Student: The target is the large ribosomal subunit protein bL12 C-terminal domain-containing protein from Mycobacterium: MEDSHVYRRLALLEQQVRLLSEKLGVPCPTFGSDAGAAPSGVFENGVPAEVVAMARAGNKIGAIKLYRELTGAGLREAKEAVDPL

The starting binder is a nanobody: QVQLVESGGGLVQPGGSLRLSCAASGFTSGIVVMAWFRQAPGKEREGVSWLLPDDGDTTYVDSVKDRFTISRHNANNTVYLQMNMLKPEDTAIYYCAALRVLRIGGGRLISRYWGQGTQVTVSS

Where do they meet?

Tutor: Mainly on a helical face of the target, where hydrophobic Ala53, Met54, Leu66 and Leu70 lie alongside charged Glu50, Lys65 and Glu69, with Asn59 in a nearby loop. All three nanobody CDR loops reach it, and numbering is sequential along each chain. Every judgment of binding here rests on predicted structures, so shapes and outcomes alike are computed, not measured. Each round alters the template, the best design so far.

Student: Round one is I110V. The binder's Ile110, in CDR3, rests against the target's Phe43 and Leu70. What happens?

Tutor: Affinity is expected to stay about the same, so the template stands. The binder shifts, and valine touches Pro39 and Leu70. Keeping Leu70 covered may make the missing carbon unimportant.

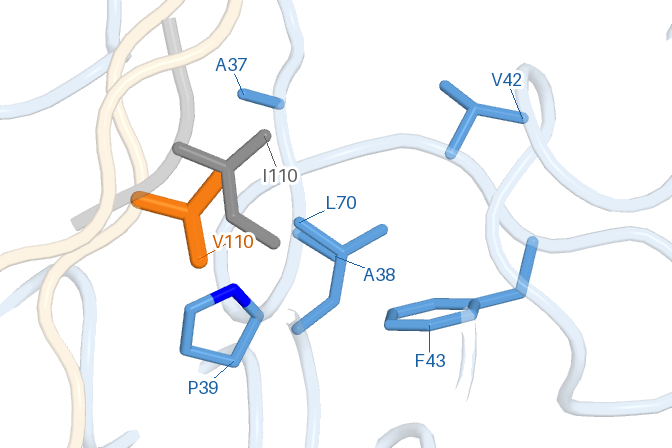
I110V near the target's Pro39, Phe43 and Leu70, with the old side chain gray, the new one orange and target residues blue. Throughout, dashed lines are the polar contacts of just the one model drawn; only those that persist from model to model count as bonds in the text.

Student: And G107E? Gly107, in CDR3, has no lasting contact with the target.

Tutor: No real change in affinity is predicted, and the substitution is left behind. Although the pose moves, glutamate finds no steady partner either, so its charge probably counts for little.

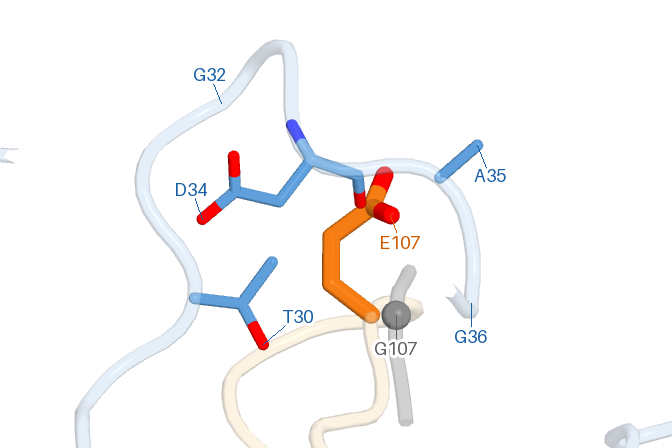
G107E near the target's Thr30, Gly32 and Asp34.

Student: Next is W50M, in CDR2, where the binder's Trp50 lies against the target's Ala53 and Met54.

Tutor: That is expected to reduce affinity greatly, and Trp50 stays. The variant has no reliable docking position, so its contacts are unknown. A thin, flexible methionine probably cannot cover this hydrophobic patch as a broad, rigid ring does.

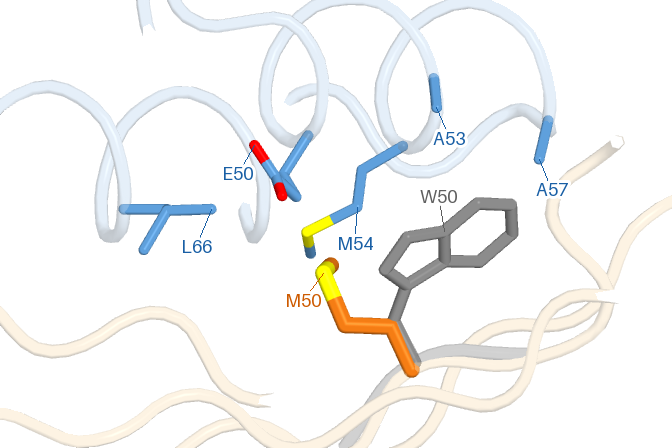
W50M laid onto the earlier pose, beside the target's Ala53 and Met54.

Student: What about V33L? Val33, in CDR1, touches the target's Leu66.

Tutor: It is expected to enhance affinity, and the variant becomes the template. Leucine keeps Leu66 and reaches Glu50, while in the adjusted pose the binder's Arg112 also presses against Glu50. The longer side chain likely fills space that valine leaves open.

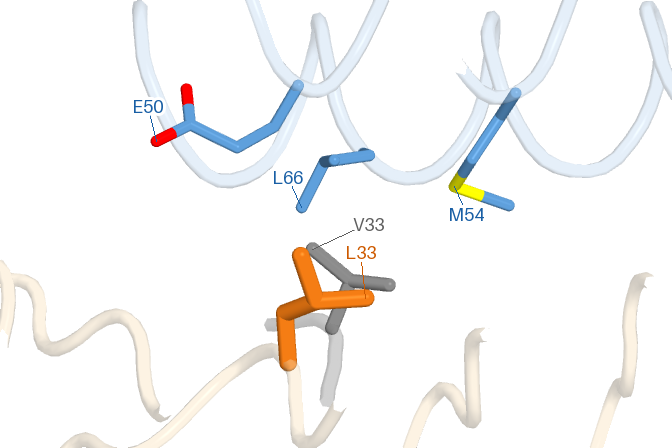
V33L with the target's Glu50, Met54 and Leu66.

Student: Then R112I+Y113N, in CDR3. Arg112 leans on the target's Val42 and Glu50, forming a salt bridge with the latter, while Tyr113 only grazes Gly25.

Tutor: A large reduction in affinity is expected, so neither is kept. No convincing bound arrangement emerges. Isoleucine cannot pair with a carboxylate, making the salt bridge the natural suspect, but losing the tyrosine could matter too.

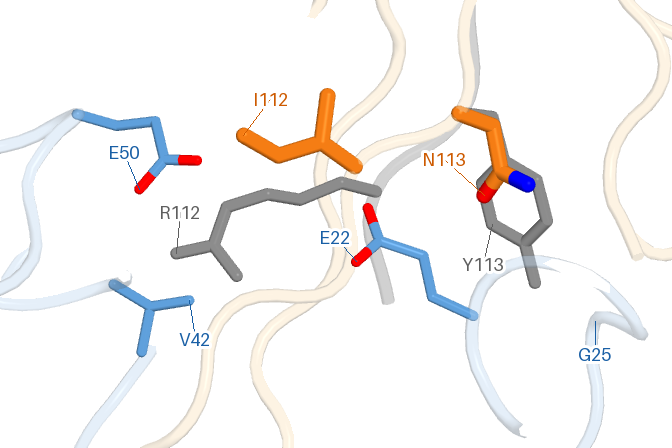
R112I+Y113N laid onto the earlier pose, with the target's Gly25, Val42 and Glu50.

Student: How does D55Y+L102I fare? Asp55, in CDR2, forms a salt bridge with the target's Lys65, and Leu102, in CDR3, touches Pro27.

Tutor: Predicted affinity is essentially unchanged, as is the template. Tyr55 lies against Lys65 and Glu69 and hydrogen-bonds to Glu69, while Ile102 has no steady contact. The shifted binder gains contacts with the target's Asn59 and Met54, but Arg112 packs less closely on Glu50. Gains and losses may cancel.

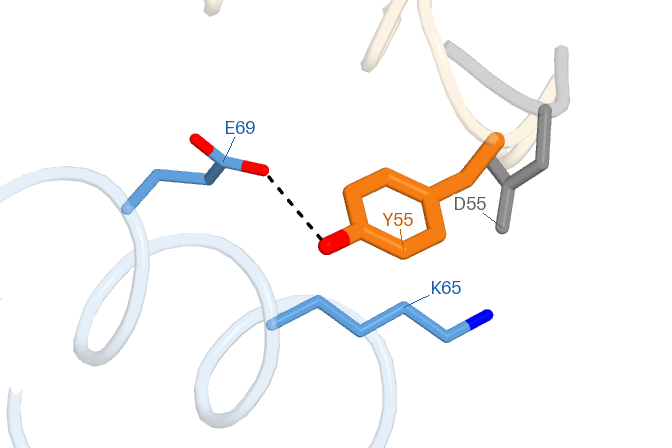
D55Y beside the target's Lys65 and Glu69, with the old binder laid onto the new pose.

Student: Now L33V+R112Y. Leu33 touches the target's Glu50 and Leu66, and Arg112 has its Val42 contact and Glu50 salt bridge.

Tutor: The pair is expected to reduce affinity and is dropped. Val33 reaches only Leu66, which the binder's Leu52 lets go as the pose moves. Tyr112 contacts Glu50 and Ser40, hydrogen-bonding to the former and to the latter's backbone, but offers no positive charge. Valine is already the less favored residue at 33, so tyrosine's share is unclear.

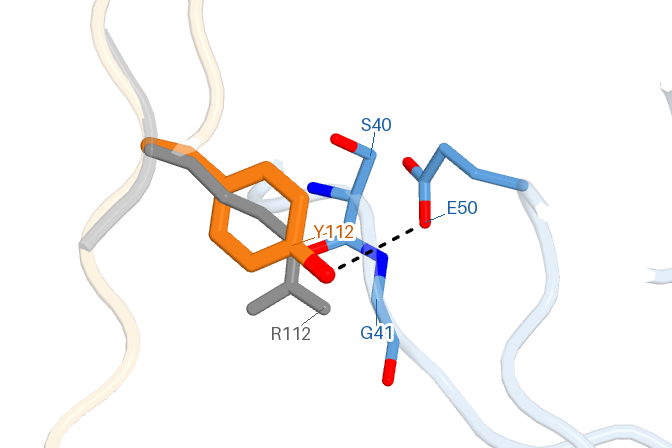
R112Y with the target's Ser40, Gly41 and Glu50, the old binder laid onto the new pose.

Student: What of D54R+S111F? The binder's Asp54, in CDR2, sits close to the target's similarly charged Glu69, and Ser111, in CDR3, has no steady partner.

Tutor: Together they are expected to enhance affinity, and both enter the template. Arg54 lies along Glu69 and forms a salt bridge, while Phe111 just brushes Phe31 and Ala37. With the pose shifted, the binder's Thr59 gains Met54, and Arg112 loses packing on Glu50 but keeps its bridge. Turning repulsion into attraction is a plausible cause, though this round cannot separate the substitutions.

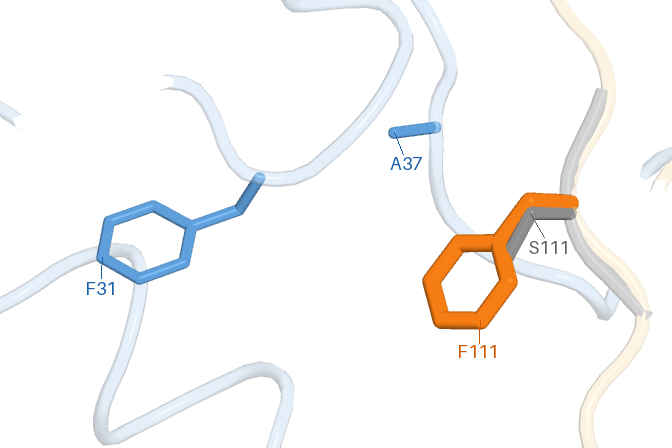
S111F near the target's Phe31 and Ala37, with the old binder laid onto the new pose.

Student: And I110V on this template, where Ile110 touches just the target's Leu70?

Tutor: Again, affinity is expected to hold level, and isoleucine remains. Valine retains Leu70 despite some repositioning, so the smaller hydrophobic group seems sufficient.

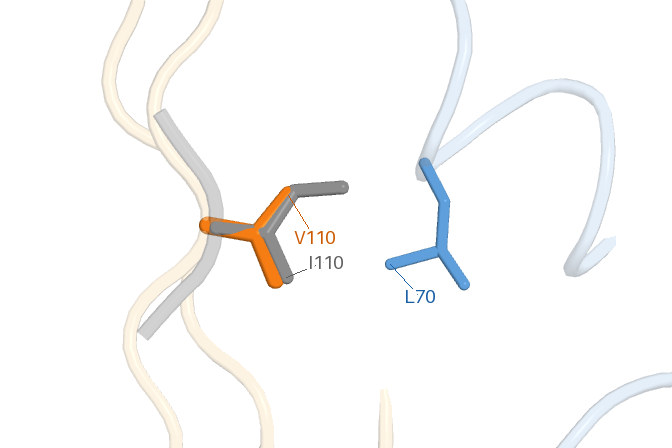
I110V beside the target's Leu70, with the old binder laid onto the new pose.

Student: Next, R112E. Arg112 is paired with the target's Glu50.

Tutor: Expect this to reduce affinity sharply; arginine stays. The model cannot place the variant with confidence. Glutamate would set one negative charge against another, and this single substitution supports the idea that Arg112's salt bridge matters.

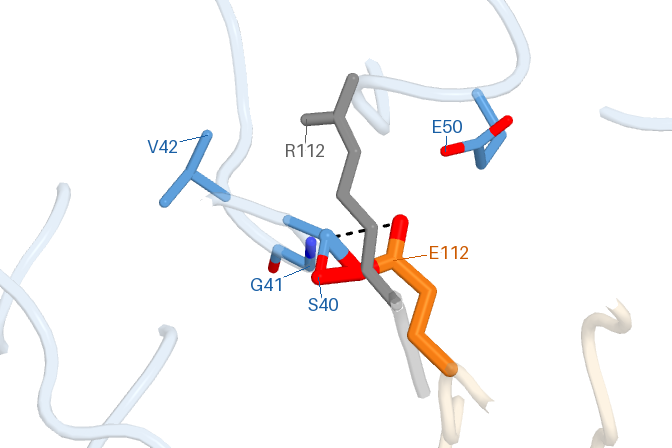
R112E near the target's Val42 and Glu50.

Student: What does L52N do? Leu52, in CDR2, nestles among the target's Met54, Gly62, Lys65 and Leu66.

Tutor: It is expected to reduce affinity and is set aside. Asparagine merely skims Glu69, the binder moves, and its Asp57 loses a salt bridge with Lys65. A polar amide probably suits this largely nonpolar spot poorly.

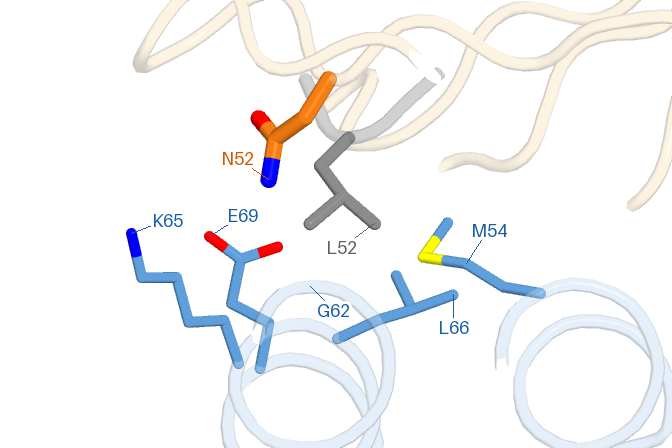
L52N among the target's Met54, Gly62, Lys65, Leu66 and Glu69.

Student: Then R54S, where the binder's Arg54 rests on the target's Glu69 and forms a salt bridge with it.

Tutor: Reduced affinity is the prediction, so Arg54 is retained. Serine, short and neutral, makes no lasting contact in the altered pose. Since Phe111 is still present, arginine seems to contribute in its own right, beyond removing aspartate's repulsion.

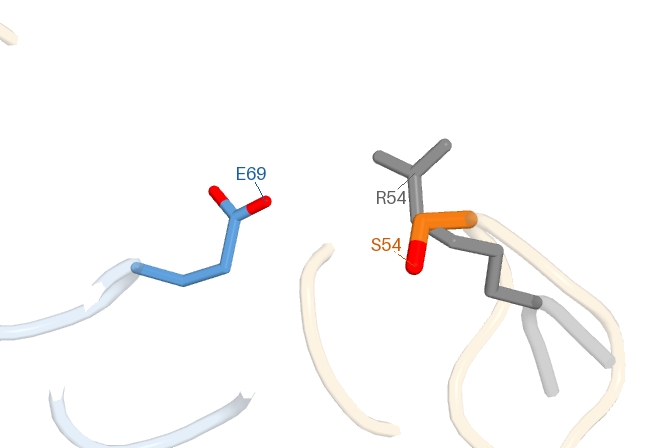
R54S beside the target's Glu69.

Student: Consider D57H+T59L, in CDR2. Both old residues hydrogen-bond to the target's Asn59. Asp57 also pairs with Lys65, and Thr59 sits against Met54 and Asn59.

Tutor: This combination is expected to reduce affinity substantially and goes no further. After a shift, His57 only brushes Asn59, Ile61 and Gly62, while Leu59 touches Met54 and Ala57. Both hydrogen bonds and the salt bridge disappear, and hydrophobic contact apparently cannot compensate. Neither substitution can be blamed alone.

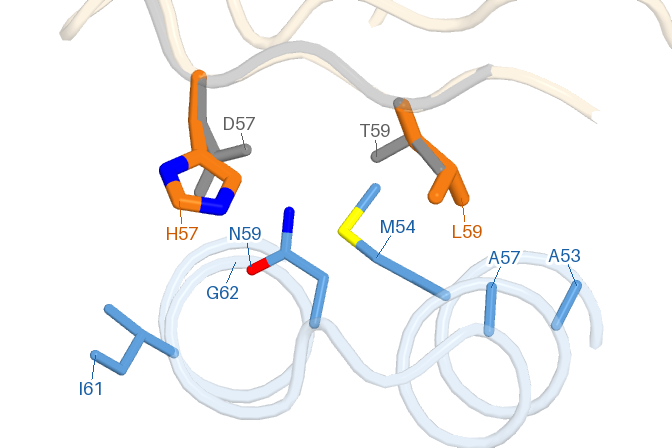
D57H+T59L near the target's Met54, Ala57, Asn59 and Gly62, with the old binder laid onto the new pose.

Student: And T59V+R108L? Thr59 has those same contacts. Arg108, in CDR3, hydrogen-bonds to the backbone of the target's Glu69 and lies over Thr71 and Gly72.

Tutor: Expected affinity falls steeply, leaving the template as it is. There is no trustworthy pose to inspect. Valine resembles threonine but lacks its hydroxyl, and leucine's side chain cannot donate hydrogen bonds, so either loss, or both, could be responsible.

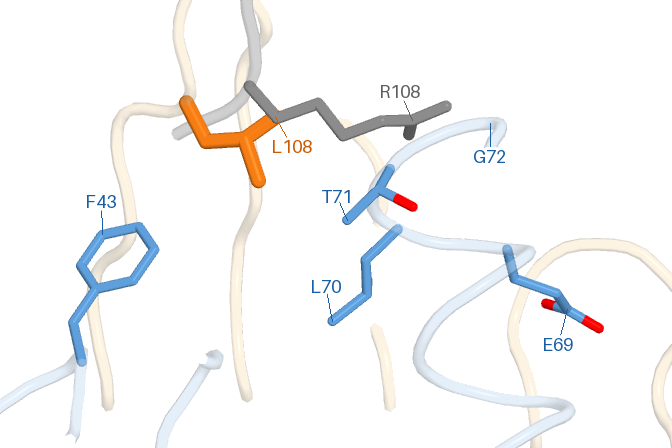
R108L near the target's Glu69, Thr71 and Gly72.

Student: How about I110Y, replacing the isoleucine on the target's Leu70?

Tutor: It is expected to leave affinity much the same and is not adopted. Tyrosine keeps Leu70 and adds Pro48. The repositioned binder also reaches the target's Gly25 through Phe27, and Leu24 through Arg100 and Leu102. The contacts do not explain why these additions bring no benefit.

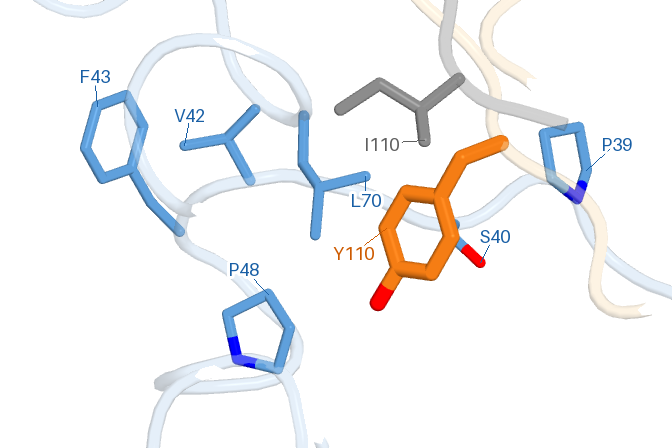
I110Y near the target's Phe43, Pro48 and Leu70.

Student: And L52H? Leu52 still touches the target's Met54, Gly62, Lys65 and Leu66.

Tutor: Histidine is expected to reduce affinity, so leucine stays. The pose changes, and the ring keeps the other partners but loses Leu66. As with asparagine, a more polar side chain seems to fit less well.

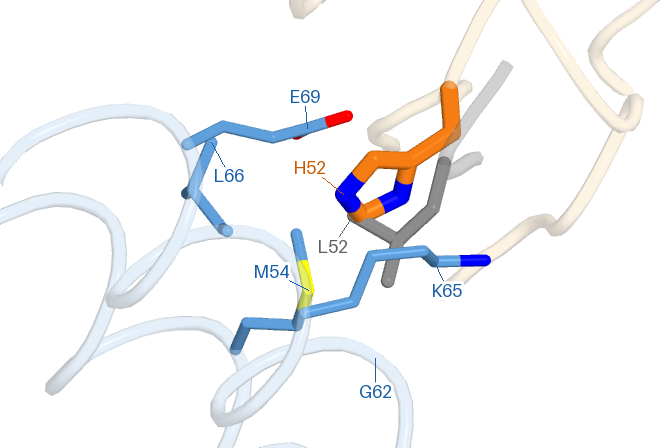
L52H among the target's Met54, Gly62, Lys65 and Leu66.

Student: Which design comes out best overall?

Tutor: The one carrying V33L+D54R+S111F. It is expected to enhance affinity greatly over the start, though its predicted interface is only moderately certain. Its sequence is: QVQLVESGGGLVQPGGSLRLSCAASGFTSGIVLMAWFRQAPGKEREGVSWLLPRDGDTTYVDSVKDRFTISRHNANNTVYLQMNMLKPEDTAIYYCAALRVLRIGGGRLIFRYWGQGTQVTVSS

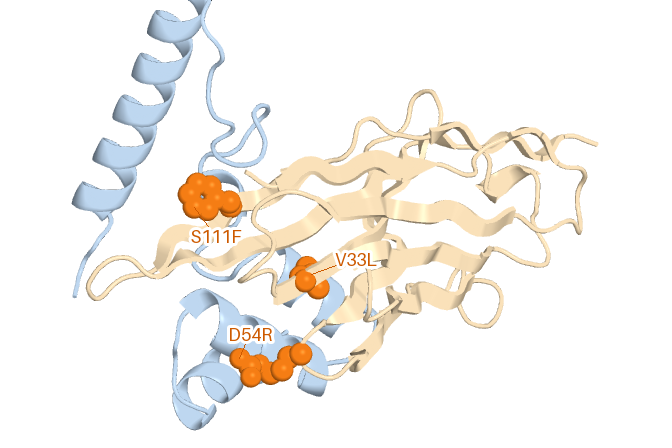
The whole final complex, with the target pale blue, the binder pale orange and side chains that differ from the start as orange spheres.

Student: So what does this target want from a binder?

Tutor: The predictions favor hydrophobic packing supported by matched charges. On the binder, that means a broad Trp50 over the target's Ala53 and Met54, a nonpolar Leu52 between Met54 and Leu66, and leucine rather than valine at 33, reaching Glu50 and Leu66. Leu99, Val101 and Ile110 cover the target's Leu70, although only position 110 is varied, and it accepts valine or tyrosine.

Around that core, they favor the binder's Arg112 facing Glu50 and Arg54 facing Glu69. Asp57, Thr59 and Arg108 also appear worth keeping for their polar bonds to the target's Lys65, Asn59 and Glu69 backbone, though that evidence comes from paired substitutions. Position 107 tolerates glutamate, 55 and 102 can change together, and Phe111's own value is unresolved.

The models argue against acidic residues facing the target's glutamates, methionine in place of Trp50, polar residues at 52, and giving up the hydrogen bonds to Asn59 for extra hydrophobic surface.